Fitting a helical minibinder to a DUF402 protein

The site on this DUF402 domain-containing protein from Bacillales posed a mixed chemical problem. Its strands offered aromatic and aliphatic side chains to pack against, but acidic and basic groups lay among and around them. A binder had to cover the greasy patches without stranding the neighbouring charges.

Target sequence: MKEFHFRRITLNNTLTIKALKFPDIPHYEWEGTILQKTPDYIIVHCKYGRKLVHHTKKKVFTIPNTSIEYFSFKEWFTAALEVEDSALVSGYCNVAMPSVLKNNELQFVDLDLDYIKKRNQDWEVVDEDEFESNSLKYQYPPELKQEALLALERLQDFVKSGRFPFNQEIVSLLKRS

Starting binder, 77 residues: MSRRELVRRRRVALATLKELVEVYREDFSPSTEGVARDLERLIARHEASSDAEVTDDEIREFLSQVFLAFQRVDKLG

Computed backbone of the complex, before any changes:
Amino acid sequence: MKEFHFRRITLNNTLTIKALKFPDIPHYEWEGTILQKTPDYIIVHCKYGRKLVHHTKKKVFTIPNTSIEYFSFKEWFTAALEVEDSALVSGYCNVAMPSVLKNNELQFVDLDLDYIKKRNQDWEVVDEDEFESNSLKYQYPPELKQEALLALERLQDFVKSGRFPFNQEIVSLLKRS
Amino acid sequence: MSRRELVRRRRVALATLKELVEVYREDFSPSTEGVARDLERLIARHEASSDAEVTDDEIREFLSQVFLAFQRVDKLG
């Protein structure tokens, strides 16, 4: 293989992803392969059959889909998207503190506001009552509650205006992978 | 994806969803009873239906619903 370069470089791009409850309580953990990393965000391919570690319930689940996932170092949301036939068909977004990358480990603090697209339906905000309850349970500072609510509005604007990752650019990354 | 692979994935997804619901069974509350009922109805439907009784699109819908279920239950505990 001395004259052939192949895409084995991606084998070093395994990323552990940790979703935390405020302020730093481990909740979910899974793995993916980095498709793109920029100063502003990271895009991760999460394969069918990957293991989800549920730290709170002390269980490991097998996840029955493939997703392409967006983690921002600046925006206050994450996205996990399903693409079929070059179209976004479903997904979910968490309002979350900006992601932090350390030693091949990506962490984000989930703030319990969700924006979900089911197949053949538009995006919708879900479980707002649970946000109020969890903000008390985890003792969110008032500033953090305000940031989370503003982030939900900004997330809705991203989707409405077709800003990355909610446009064809995310699909193009899958075609190269 | 082939029909055969979809059917195989349906069975894995059903097992995953059943485990998820069992793990959360004692955490459901009045505010999340609707989520619990939805997920249990989804399980019952796919347990009762043979492979021949579900379409490819119905399987894709189910796989997506199982994926989304982790977010729907996340707030319970």

Every structure and binding verdict here came from computation, with nothing measured experimentally. The binder met the target through its first and third helices. A script chose the changes, and each design was compared with the baseline, the best design up to that point. All changes were to the binder.

The first design combined Ala13Pro and Glu61Arg. Ala13, in the first helix, had rested against target Pro64, and Glu61, in the third, against target Arg119. The result was a large predicted loss, with no reliable pose. Proline may have disrupted the helix, or the new arginine may have repelled the target's.

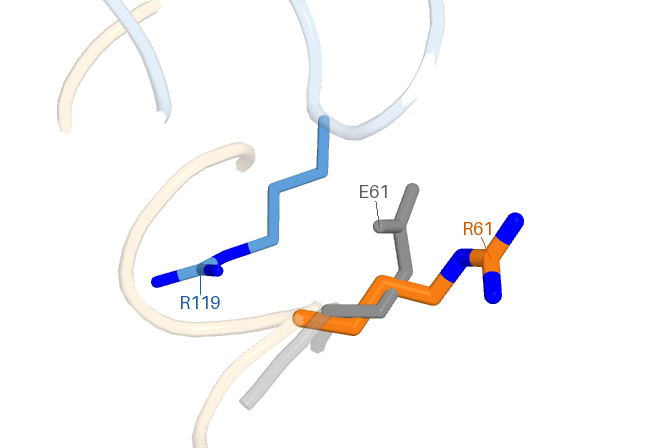
Glu61Arg beside target Arg119, with the old side chain gray, the new one orange and target residues blue. Throughout, dashed lines are the polar contacts of just the one model drawn; some don't hold up in repeat predictions, and the text doesn't count them.

Thr16Ile and Glu19Tyr came next, both in the first helix. Thr16 had hydrogen-bonded to the backbone of target Thr62, while Glu19 lay against target Phe61. This was a large predicted loss, and the binder found no convincing placement. Isoleucine could not supply threonine's hydroxyl and tyrosine added bulk, but their effects could not be separated.

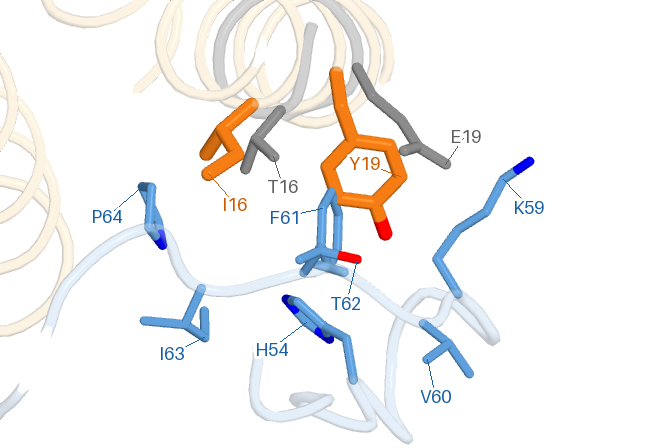
Thr16Ile and Glu19Tyr laid onto the earlier pose, near target Phe61, Thr62 and Pro64.

Ser64Asp was paired with Phe67Trp in the third helix. Ser64 had hydrogen-bonded to target Glu82 and Ser90, and Phe67 had nestled among target Ile63, Asn65, Ala80 and Tyr92. A clear predicted loss followed. Asp64 formed a salt bridge with target Arg119 but sat near the negative Glu82, while Trp67 gave up Ile63 and Tyr92. Either repulsion or poorer packing could have been responsible.

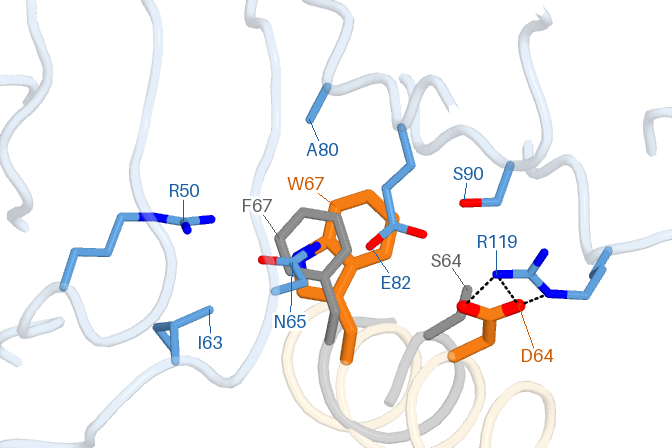
Ser64Asp and Phe67Trp among target Ile63, Asn65, Glu82, Ser90 and Arg119.

Arg72Lys changed a third-helix residue that had only grazed target Asp127. It brought a clear predicted gain and entered the baseline. Lys72 packed against target Tyr92, perhaps because its slimmer chain fitted beside the ring. The pose also shifted: Thr16 traded its hydrogen bond for contact with target Pro64, and binder Glu26 paired with target Lys59. The benefit may therefore have been spread across the interface.

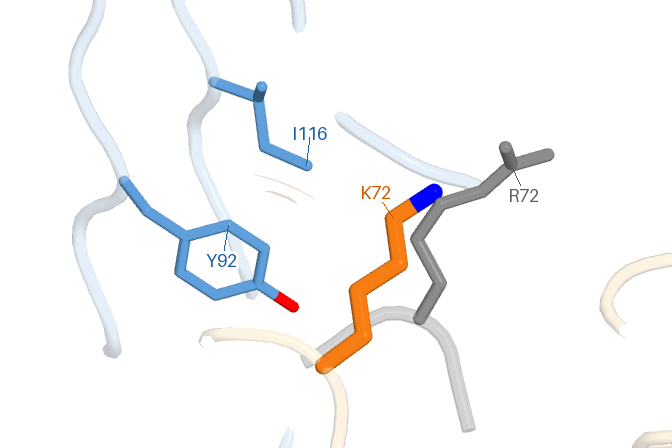
Arg72Lys with target Tyr92 and Ile116.

Asp74Trp replaced a third-helix acid that touched target Tyr28 and made a backbone hydrogen bond with His27, close to the target's negative Asp110 and Asp114. Predicted binding stayed about level. Trp74 packed against target Tyr28, Leu52, Phe61 and Ile63, but the Glu26 salt bridge disappeared, possibly offsetting the added packing. Asp74 stayed.

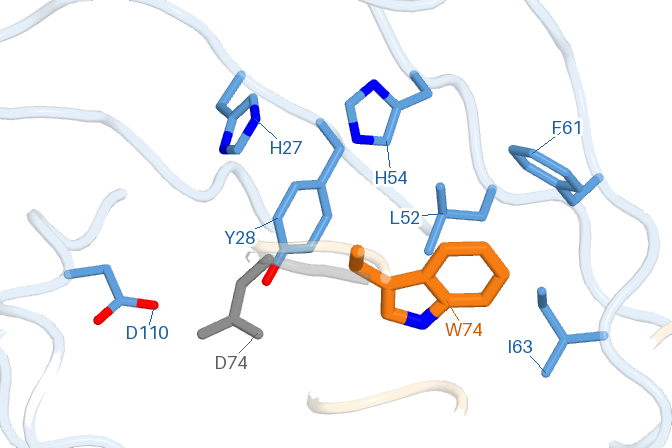
Asp74Trp near target His27, Tyr28, Leu52, Phe61 and Ile63.

Early in the first helix, Arg9Lys altered a residue lying on target Tyr48. The prediction was essentially unchanged, so arginine was kept. Lysine held the same contact, suggesting that either long, positive chain suited the ring.

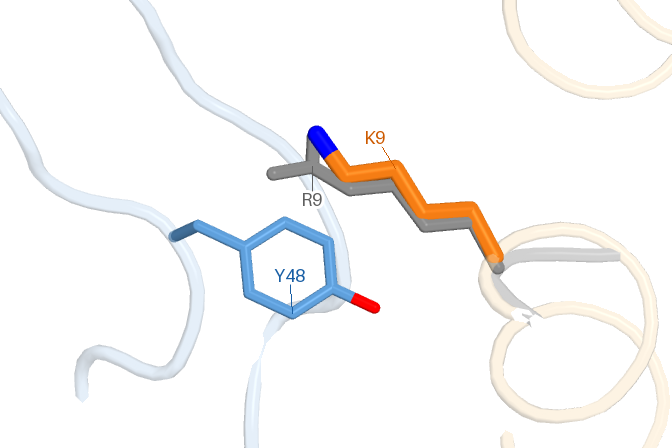
Arg9Lys beside target Tyr48.

Arg9Tyr offered that same target tyrosine an aromatic partner. Here there was a clear predicted loss. Tyr9 still touched Tyr48, but the pose shifted and Glu26 left target Lys59. The position seemed to prefer a flexible, positive side chain.

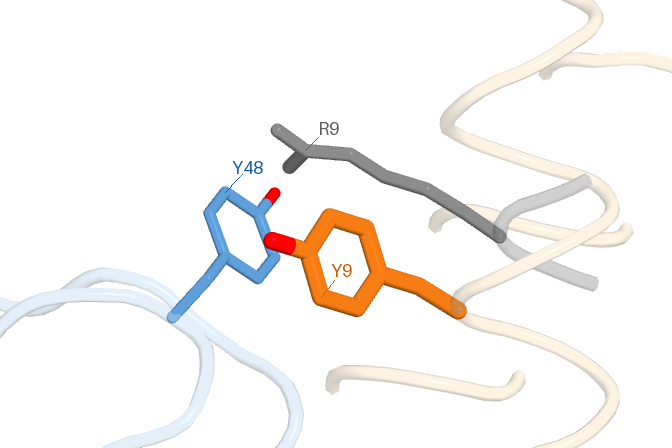
Arg9Tyr beside target Tyr48.

Arg60Gln removed a third-helix arginine that packed against target Arg119 despite their matching charges. The predicted loss was large. Gln60 hydrogen-bonded to Arg119, while binder Ser64 lost its own bond to that residue. Arginines can stack through their flat ends, so the original pairing may have been more useful than its charges implied.

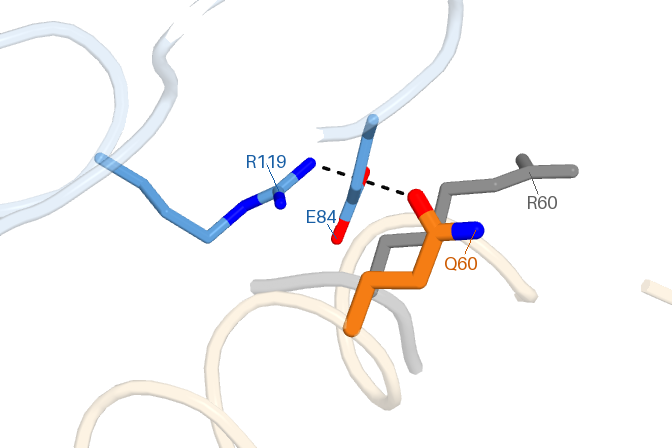
Arg60Gln with target Glu84 and Arg119.

Leu68Glu and Lys75Arg were made together in the third helix. Leu68 had packed against target Tyr92, Ile116 and Lys118, and Lys75 had formed salt bridges with target Asp114 and Glu130. The pair produced a large predicted loss. In a shifted pose, Glu68 retained only Tyr92, and Arg75 bridged target Asp110 and Asp114 but approached the positive Lys21. Putting charge on a greasy patch was a plausible cause, though the arginine may have contributed.

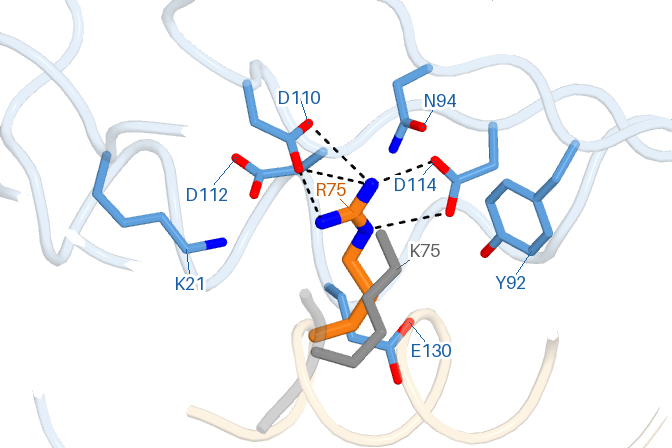
Lys75Arg among target Lys21, Asp110, Asp114 and Glu130.

Asp74Glu lengthened the acid beside target His27 and Tyr28. Neither a gain nor a loss was predicted, and the baseline stood. Glu74 added a hydrogen bond to target Tyr92 but remained among the target's acids, and Lys75 lost its bridge to Asp114. These effects may have cancelled.

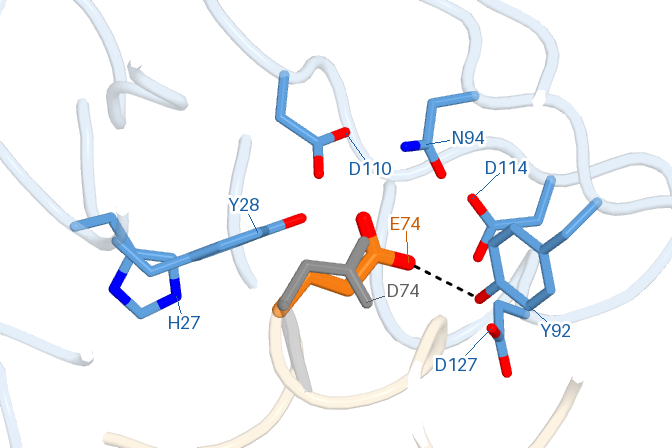
Asp74Glu near target His27, Tyr28, Tyr92, Asp110 and Asp114.

Arg60Thr put a short, branched residue where arginine had leaned on target Arg119. It registered a large predicted loss. Thr60 hardly reached target Glu84 or Arg119, and Ser64 again lost its bond to the latter. As with glutamine, the arrangement around Arg119 seemed to suffer.

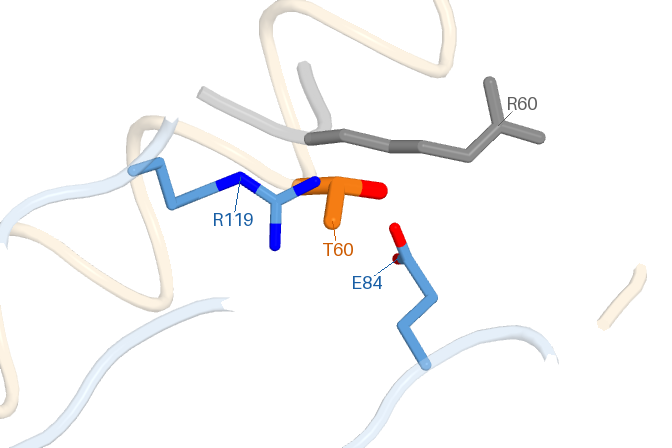
Arg60Thr with target Glu84 and Arg119.

Next door, Glu61Asn neutralized another residue resting on target Arg119. The outcome was a clear predicted loss. Asn61 kept the contact, but the pose moved and the Ser64 bond to Arg119 broke. Glutamate's charge or length may have helped position this stretch of helix.

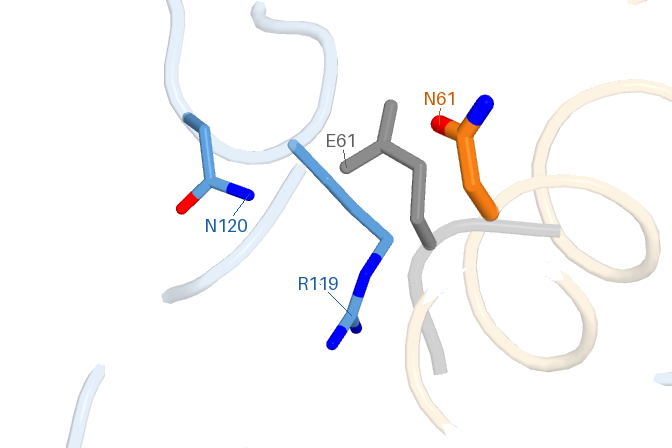
Glu61Asn near target Arg119 and Asn120.

Arg60Tyr was combined with Leu76Ile. Arg60 had lain against target Arg119, and Leu76, in the binder's tail, against target His54 and Lys57. Together they gave a large predicted loss. Tyr60 packed on target Glu84 and Arg119, whereas Ile76 left its partners and merely brushed target Glu130. The result echoed the other replacements of Arg60, but the tail could have shared the blame.

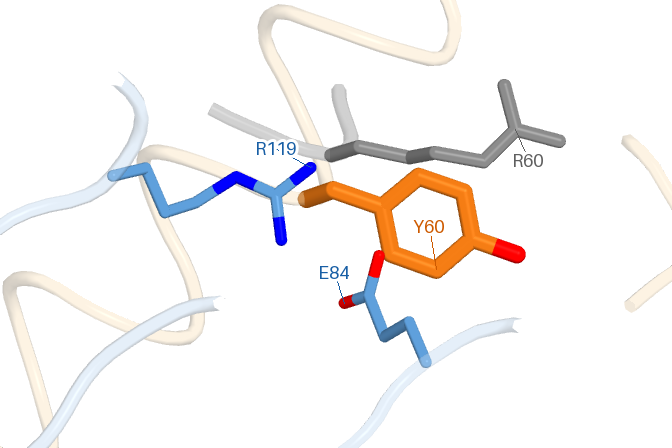
Arg60Tyr with target Glu84 and Arg119.

Glu61Trp and Leu68Ser altered the contact with target Arg119 and the packing against target Tyr92, Ile116 and Lys118, respectively. A large loss was predicted, and no dependable pose emerged. Serine probably left the greasy patch poorly covered, although Glu61 had also proved sensitive on its own.

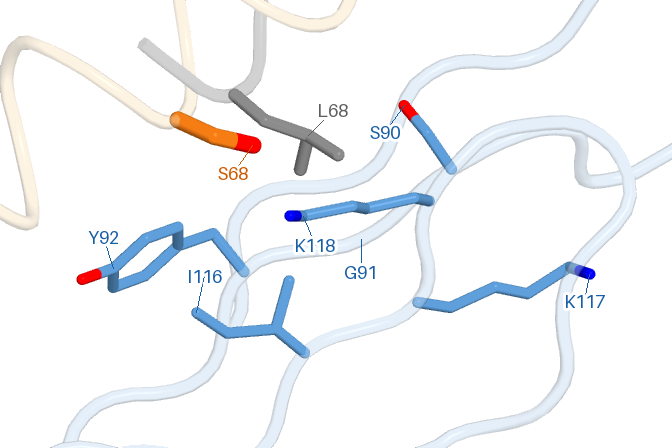
Leu68Ser near target Tyr92, Ile116 and Lys118.

Ala13Ser added a hydroxyl to a residue that only skimmed target Pro64 in the baseline. The predicted loss was large, leaving the binder without a credible pose. So faint a contact did not explain this, though serine, like proline, favors helices less than alanine does.

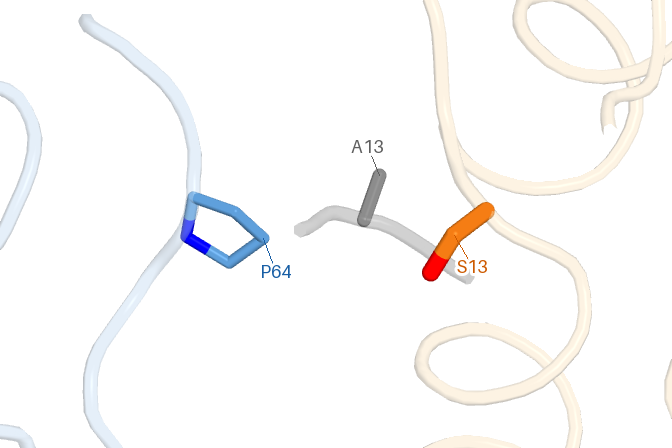
Ala13Ser laid onto the earlier pose, beside target Pro64.

Tyr24Phe arrived with Asp74Leu. Tyr24, in the first helix, had no consistent target contact in the baseline, and Asp74 still sat by target His27 and Tyr28, near the acids. This design showed a clear predicted gain and became the baseline. Phe24 packed against target His54, Lys57 and Phe61. Leu74 covered target Tyr28, Leu52 and Phe61 and made a backbone hydrogen bond with His54. Both probably helped enclose the hydrophobic patch around Phe61, but neither was tested alone. Tryptophan had made similar contacts from position 74 without a predicted gain, so removing the acid was not automatically enough.

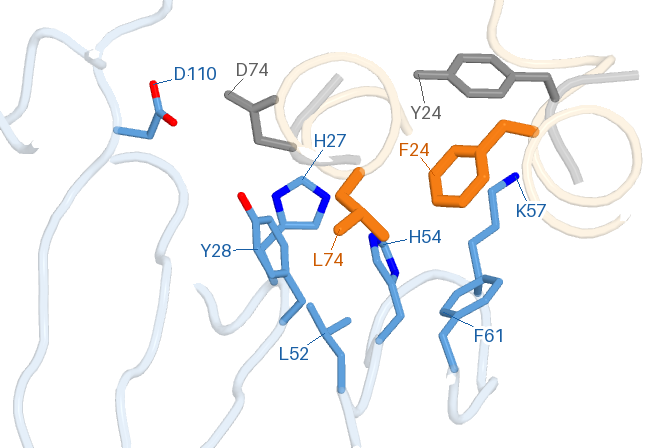
Tyr24Phe and Asp74Leu among target Tyr28, Leu52, His54, Lys57 and Phe61.

That design was the best overall. Carrying Tyr24Phe, Arg72Lys and Asp74Leu, it had a confidently modelled interface and a large predicted gain over the start.

Final binder: MSRRELVRRRRVALATLKELVEVFREDFSPSTEGVARDLERLIARHEASSDAEVTDDEIREFLSQVFLAFQKVLKLG

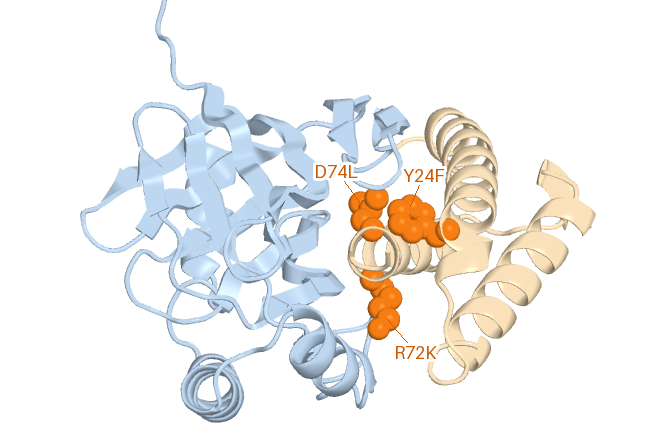
The final complex, with the target pale blue, the binder pale orange and the changed side chains as orange spheres.

Taken together, the predictions favored hydrophobic cover for the strands around target Phe61, supplied by binder Leu20, Val23 and the Phe24 and Leu74 pair. Phe67 and Phe70 extended that packing, while Leu68 and Lys72 leaned on target Tyr92. Around it, the favored design kept charged partners: binder Asp27 for target Lys57, Lys72 for Glu128, and Lys75 for Asp110 and Asp114. Target Arg119 was best served by binder Arg60, Glu61 and a small, neutral Ser64. The first helix did best with alanine at 13 and arginine or lysine at 9.

The predictions argued against replacing Arg60 merely to relieve its like charge, neutralizing Glu61, or placing serine at 13 or tyrosine at 9. With less certainty, since these changes came in pairs, they also disfavored proline at 13, polar residues at 68, an acid at 64 and bulkier side chains at 16, 19 and 67.